Student: The target is the bacterial addiction module toxin RelE: MQHLLHTSFDKKHKKLSKKLQLKIAERLVLFDQNPFDKILDNHPLHGEFEGYRSINITGDYRAVFLIHQEVAIFTDIGTHSELFGK

The starting binder is a nanobody: QVQLVESGGGLVQAGGSLRLSCAASGFTYEILLMGWYRQAPGKQRELVAAINDDDNTVYADFVKGRFTISRGNAKNTVYLQMNSLSVEDTAVYYCATLVVDSSTNKPKDYWGQGTQVTVSS

How does it sit on the target?

Tutor: Every structure and every effect on binding here is a model's prediction, with no assay behind it. Numbering runs sequentially along each chain, not by an antibody scheme.

The binder's CDR1 and CDR2 loops meet the target's N-terminal stretch, from Gln2 to Thr7. Binder Leu33, Tyr37, Leu98 and Asp109 gather around target His68, while framework Leu47 and Trp111 lie along target Gln69 to Val71. CDR3 also reaches target Gly51, Tyr52 and Leu66. Each edit is made to the best binder so far, the template.

Student: Take leucine 33 to aspartate. Does binding drop?

Tutor: Yes, it is predicted to drop. In CDR1, Leu33 rests against target His68 and Val71. Aspartate hydrogen-bonds to His68 and trades Val71 for Ile73, but binder Tyr37 and Asp109 lose contacts with that histidine. A charge here seems to unsettle its neighbours.

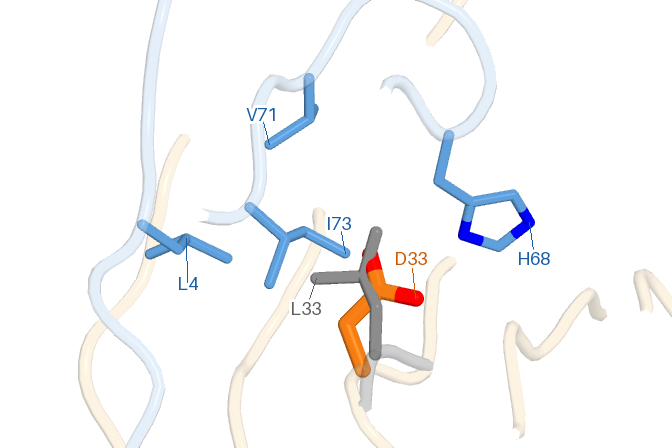
Leucine 33 to aspartate, with the old side chain gray, the new one orange, and target Leu4, His68, Val71 and Ile73 blue. These views use one predicted model apiece and draw its polar contacts as dashes; the discussion ignores those that don't recur across predictions.

Student: Does leucine 32 to isoleucine strengthen binding?

Tutor: No, predicted binding stays about the same. This CDR1 residue still touches target His6 and adds Ile73, and binder Asp53 gains a hydrogen bond to the backbone of target Thr7. The extra contacts bring no clear benefit, so the template keeps leucine.

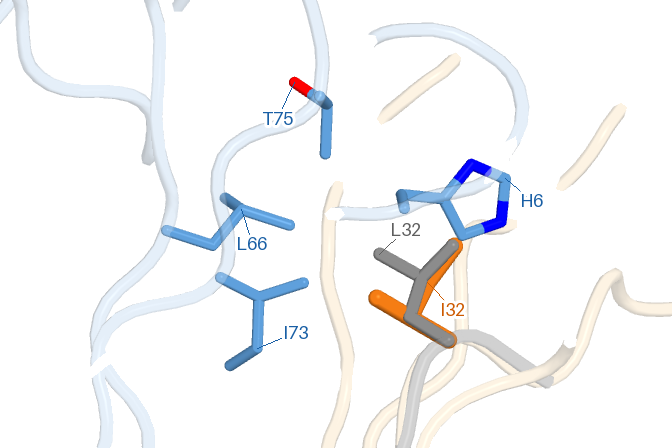
Leucine 32 to isoleucine, with target His6, Leu66, Ile73 and Thr75.

Student: Can I order lysine 106 to aspartate without worrying about losing binding?

Tutor: As far as the prediction goes, yes: binding should hold steady. Lys106 in CDR3 only grazes target Gly47 and Glu50. Aspartate makes no lasting contact, and binder Pro107 leaves target Gly51. The position is probably too peripheral for its charge to matter, and lysine stays.

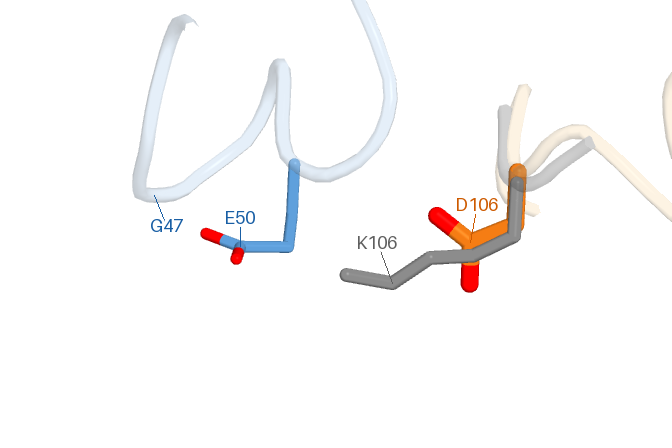
Lysine 106 to aspartate, with target Gly47 and Glu50.

Student: Does asparagine 105 to phenylalanine tend to improve or spoil binding?

Tutor: In the model it seems to do neither. Asn105 in CDR3 lies against target Tyr52 and hydrogen-bonds to it. The variant has only a backbone hydrogen bond there, with no packing between the two rings. The template is unchanged.

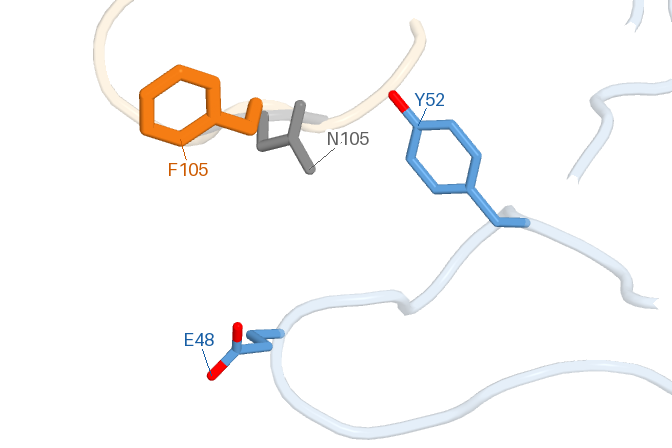
Asparagine 105 to phenylalanine, with target Glu48 and Tyr52.

Student: Would aspartate 109 to glutamine count as affinity-maturing?

Tutor: No, it erodes predicted affinity severely. Asp109 in CDR3 sits against target His68. With the longer, neutral glutamine, the model cannot place the binder reliably, so there are no trustworthy contacts to explain the loss. The missing charge is one possibility.

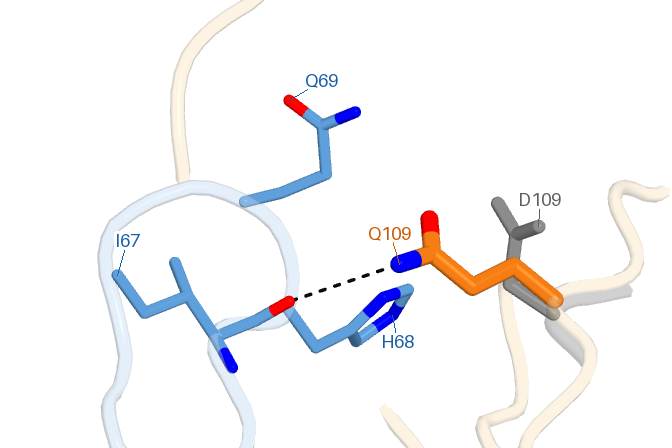
Aspartate 109 to glutamine, with target Ile67, His68 and Gln69.

Student: Is binding gained or reduced with asparagine 105 to threonine?

Tutor: Neither; computed binding is essentially unchanged. Like phenylalanine, threonine gives up the packing against target Tyr52 and has a backbone hydrogen bond to it. Such different residues faring alike suggests that this side chain matters little. Asparagine stays.

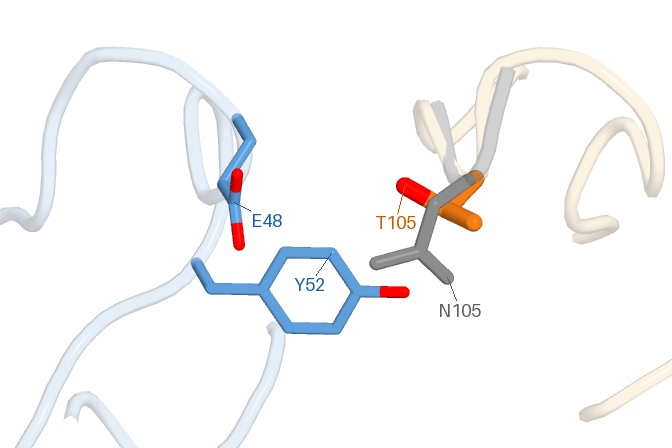
Asparagine 105 to threonine, with target Glu48 and Tyr52.

Student: Judge the asparagine 56 to glycine variant: does binding drop?

Tutor: No, predicted binding climbs, and Gly56 joins the template. This CDR2 position only brushes target Leu4, before and after. Nearby, though, binder Asp53 gains a hydrogen bond to the backbone of target Thr7, and binder Asp54 is no longer close to the like charge of target Asp10. Glycine allows backbone angles that other residues resist, so it may let the loop settle better.

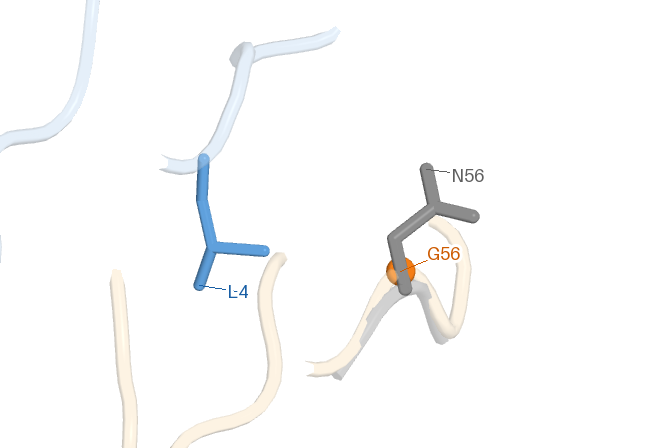
Asparagine 56 to glycine, with target Leu4.

Student: Does asparagine 52 to serine strengthen binding?

Tutor: Yes, it strengthens modelled binding, and Ser52 is carried forward. In CDR2, Asn52 touches target Leu4 and hydrogen-bonds to the backbone of Leu5; in this variant serine keeps only the Leu4 contact. Binder Leu33 shifts from target Val71 to Leu4, and binder Asp54 is again near target Asp10. The smaller residue may allow snugger hydrophobic packing that outweighs the repulsion.

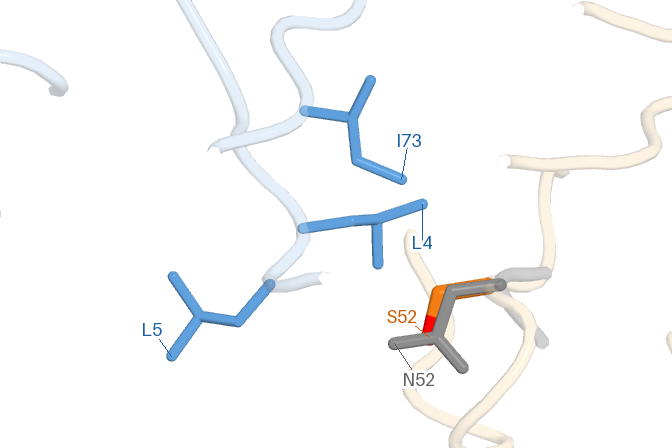
Asparagine 52 to serine, with target Leu4, Leu5 and Ile73.

Student: Can I change aspartate 109 to glutamate without losing binding?

Tutor: Yes, binding is expected to hold steady. Glutamate keeps the charge and the contact with target His68, and adds a hydrogen bond to it, while binder Tyr37 loses its own. The exchange may simply cancel out. The template retains aspartate.

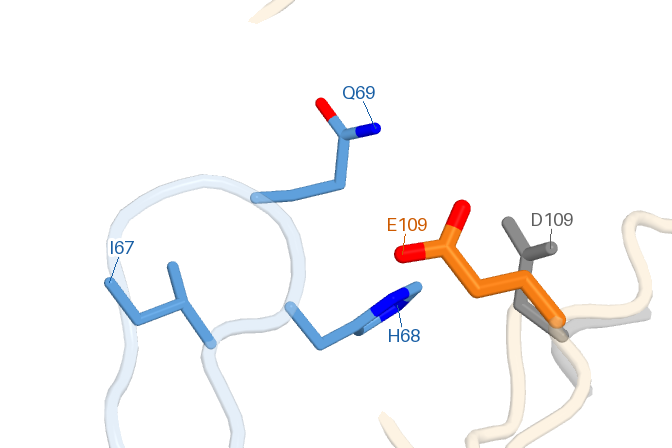
Aspartate 109 to glutamate, with target Ile67, His68 and Gln69.

Student: And does aspartate 109 to threonine tend to improve binding or spoil it?

Tutor: It tends to spoil predicted binding. Threonine also touches target His68 and hydrogen-bonds to it as binder Tyr37 loses that bond. In addition, binder Leu33 comes off target Leu4, and binder Trp111 off His68. With glutamate tolerated and both neutral replacements worse, negative charge appears to matter here.

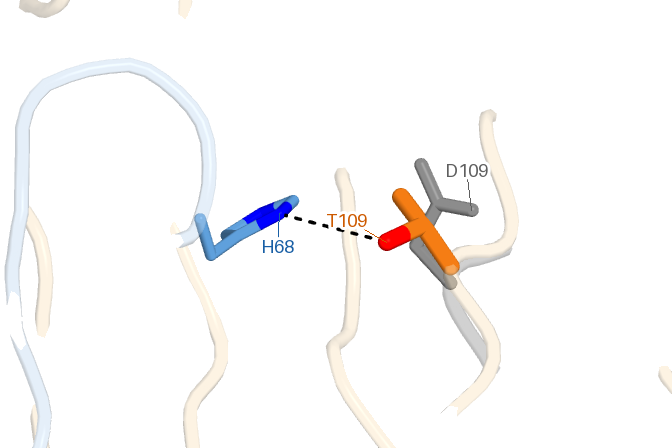
Aspartate 109 to threonine, with target His68.

Student: Would leucine 33 to serine be an affinity-maturing edit?

Tutor: No, computed affinity falls sharply. In the current template, Leu33 nestles against target Leu4 and Ile73, which small, polar serine scarcely reaches. Binder Tyr37 loses its hold on target His68, and binder Asn105 its backbone bond to target Tyr52, although binder Asp109 gains a bond to His68. Together with the aspartate variant, this suggests position 33 needs hydrophobic bulk.

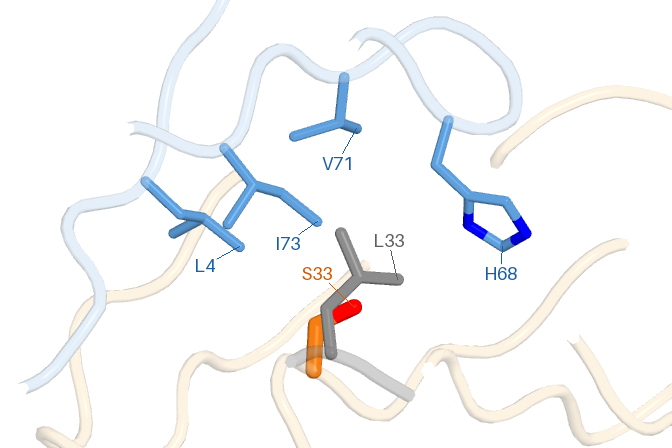
Leucine 33 to serine, with target Leu4, His68, Val71 and Ile73.

Student: Is binding gained or reduced with isoleucine 51 to phenylalanine?

Tutor: Reduced, the model predicts. Either residue at this CDR2 position hardly meets target Leu4, so the effect is probably indirect. Binder Leu33 slides from target Leu4 to Val71, and binder Tyr37 parts from target His68, while binder Ile31 gains a backbone hydrogen bond to target His6. The larger ring may displace the residues that form the interface.

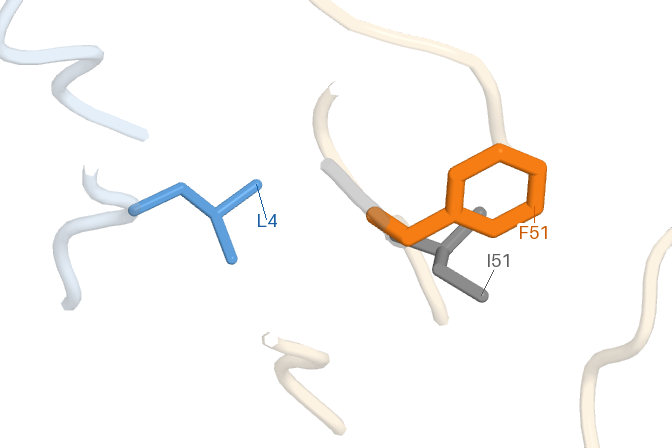
Isoleucine 51 to phenylalanine, with target Leu4.

Student: Consider aspartate 53 to serine. Does binding drop?

Tutor: Yes, modelled binding drops. Asp53 in CDR2 presses against target His6 and Thr7 and hydrogen-bonds to both. Serine keeps bonds to His6 and the Thr7 backbone, but loses the packing and the other Thr7 bond. Binder Leu33, Asn105 and Trp111 also shed contacts. Aspartate's longer reach and carboxylate probably suit these hydrogen-bond donors better.

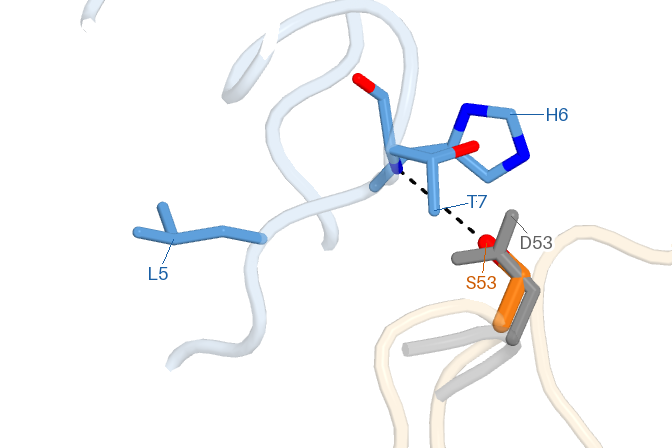
Aspartate 53 to serine, with target Leu5, His6 and Thr7.

Student: Does glutamate 30 to aspartate strengthen binding?

Tutor: No, binding is predicted to stay about level. Glu30 in CDR1 touches target His6 and hydrogen-bonds to it, whereas the shorter aspartate has no stable contact. Binder Trp111 also leaves target His68. These contacts look dispensable, but with nothing gained the template keeps glutamate.

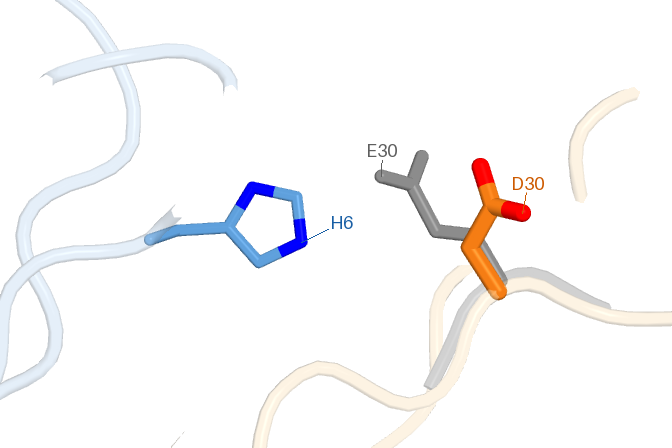
Glutamate 30 to aspartate, with target His6.

Student: Can I order proline 107 to leucine without risking binding?

Tutor: No, binding is expected to fall steeply. Pro107 in CDR3 rests on target Leu66. Leucine reaches target Gly51 and Tyr52 as well, and binder Ile31 gains a backbone bond to target His6. Yet binder Leu33 loses target Leu4, and binder Tyr37 loses target His68. Proline's compact, rigid ring may hold the loop in a shape that the wider interface needs.

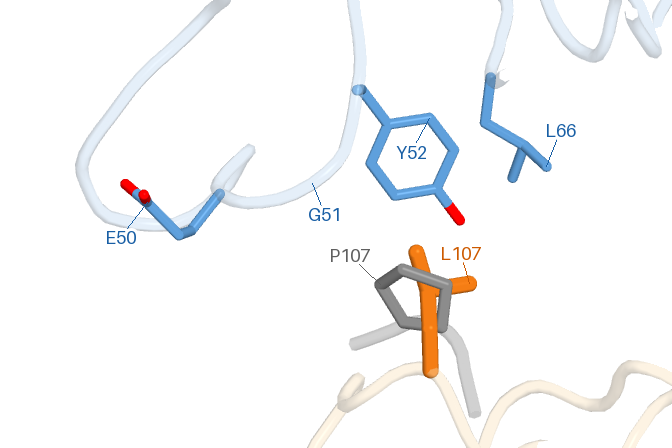
Proline 107 to leucine, with target Glu50, Gly51, Tyr52 and Leu66.

Student: Does aspartate 54 to alanine tend to improve or spoil binding?

Tutor: It tends to improve predicted binding, and Ala54 enters the template. Asp54 in CDR2 holds a negative charge near target Asp10, whereas alanine is neutral and tucks against target Thr7. Relief of that repulsion probably explains the gain, which comes even though binder Asn105 loses its backbone bond to target Tyr52 and binder Trp111 its contact with target His68.

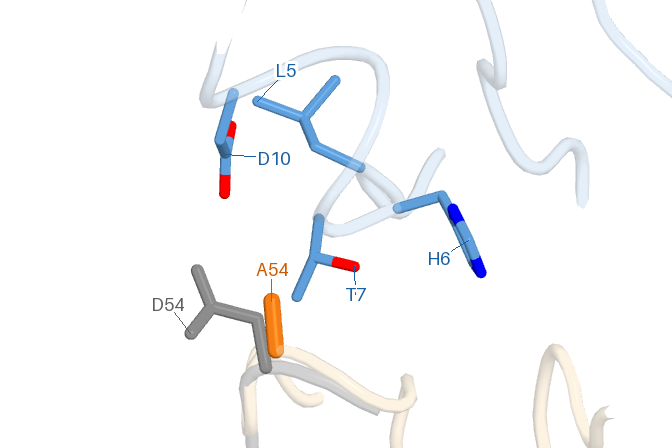
Aspartate 54 to alanine, with target Leu5, His6, Thr7 and Asp10.

Student: Which design comes out best overall?

Tutor: The one combining asparagine 56 to glycine, asparagine 52 to serine and aspartate 54 to alanine, all in CDR2. It is predicted to bind far better than the starting design. Its interface is modelled with confidence, and there Ser52 does hydrogen-bond to the backbone of target Leu5.

Its sequence is: QVQLVESGGGLVQAGGSLRLSCAASGFTYEILLMGWYRQAPGKQRELVAAISDADGTVYADFVKGRFTISRGNAKNTVYLQMNSLSVEDTAVYYCATLVVDSSTNKPKDYWGQGTQVTVSS

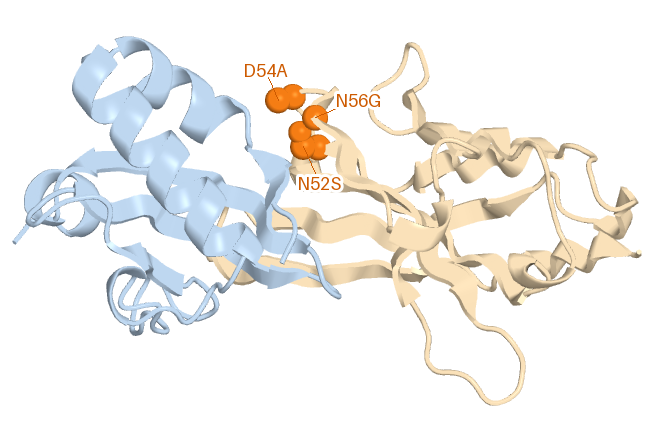
The whole final complex, with the target pale blue, the binder pale orange and the side chains that differ from the start as orange spheres.

Student: So what does this target want from a binder?

Tutor: Along the target's N-terminal stretch, the predictions favor a CDR2 with Asp53 bonding to target His6 and Thr7, and small residues around it: serine at 52, glycine at 56, and uncharged alanine at 54, where an acid can approach target Asp10.

On the target's strands, they favor hydrophobic binder Leu33 against target Leu4 and Ile73, an acidic side chain at binder position 109 beside target His68, and binder Pro107 on target Leu66. Binder Tyr37, Leu47, Val58, Tyr59, Leu98 and Trp111 also line the interface, though no variant tests them directly. Tyr37 loses its packing against target His68 in several poorer variants, so that contact looks worth protecting. Binder positions 30, 32, 105 and 106 tolerate the edits tried, without benefit.

The predictions argue against small polar or acidic residues at binder position 33, neutral ones at 109, serine at 53, and added bulk at 51 or 107, even where a larger side chain touches more of the target.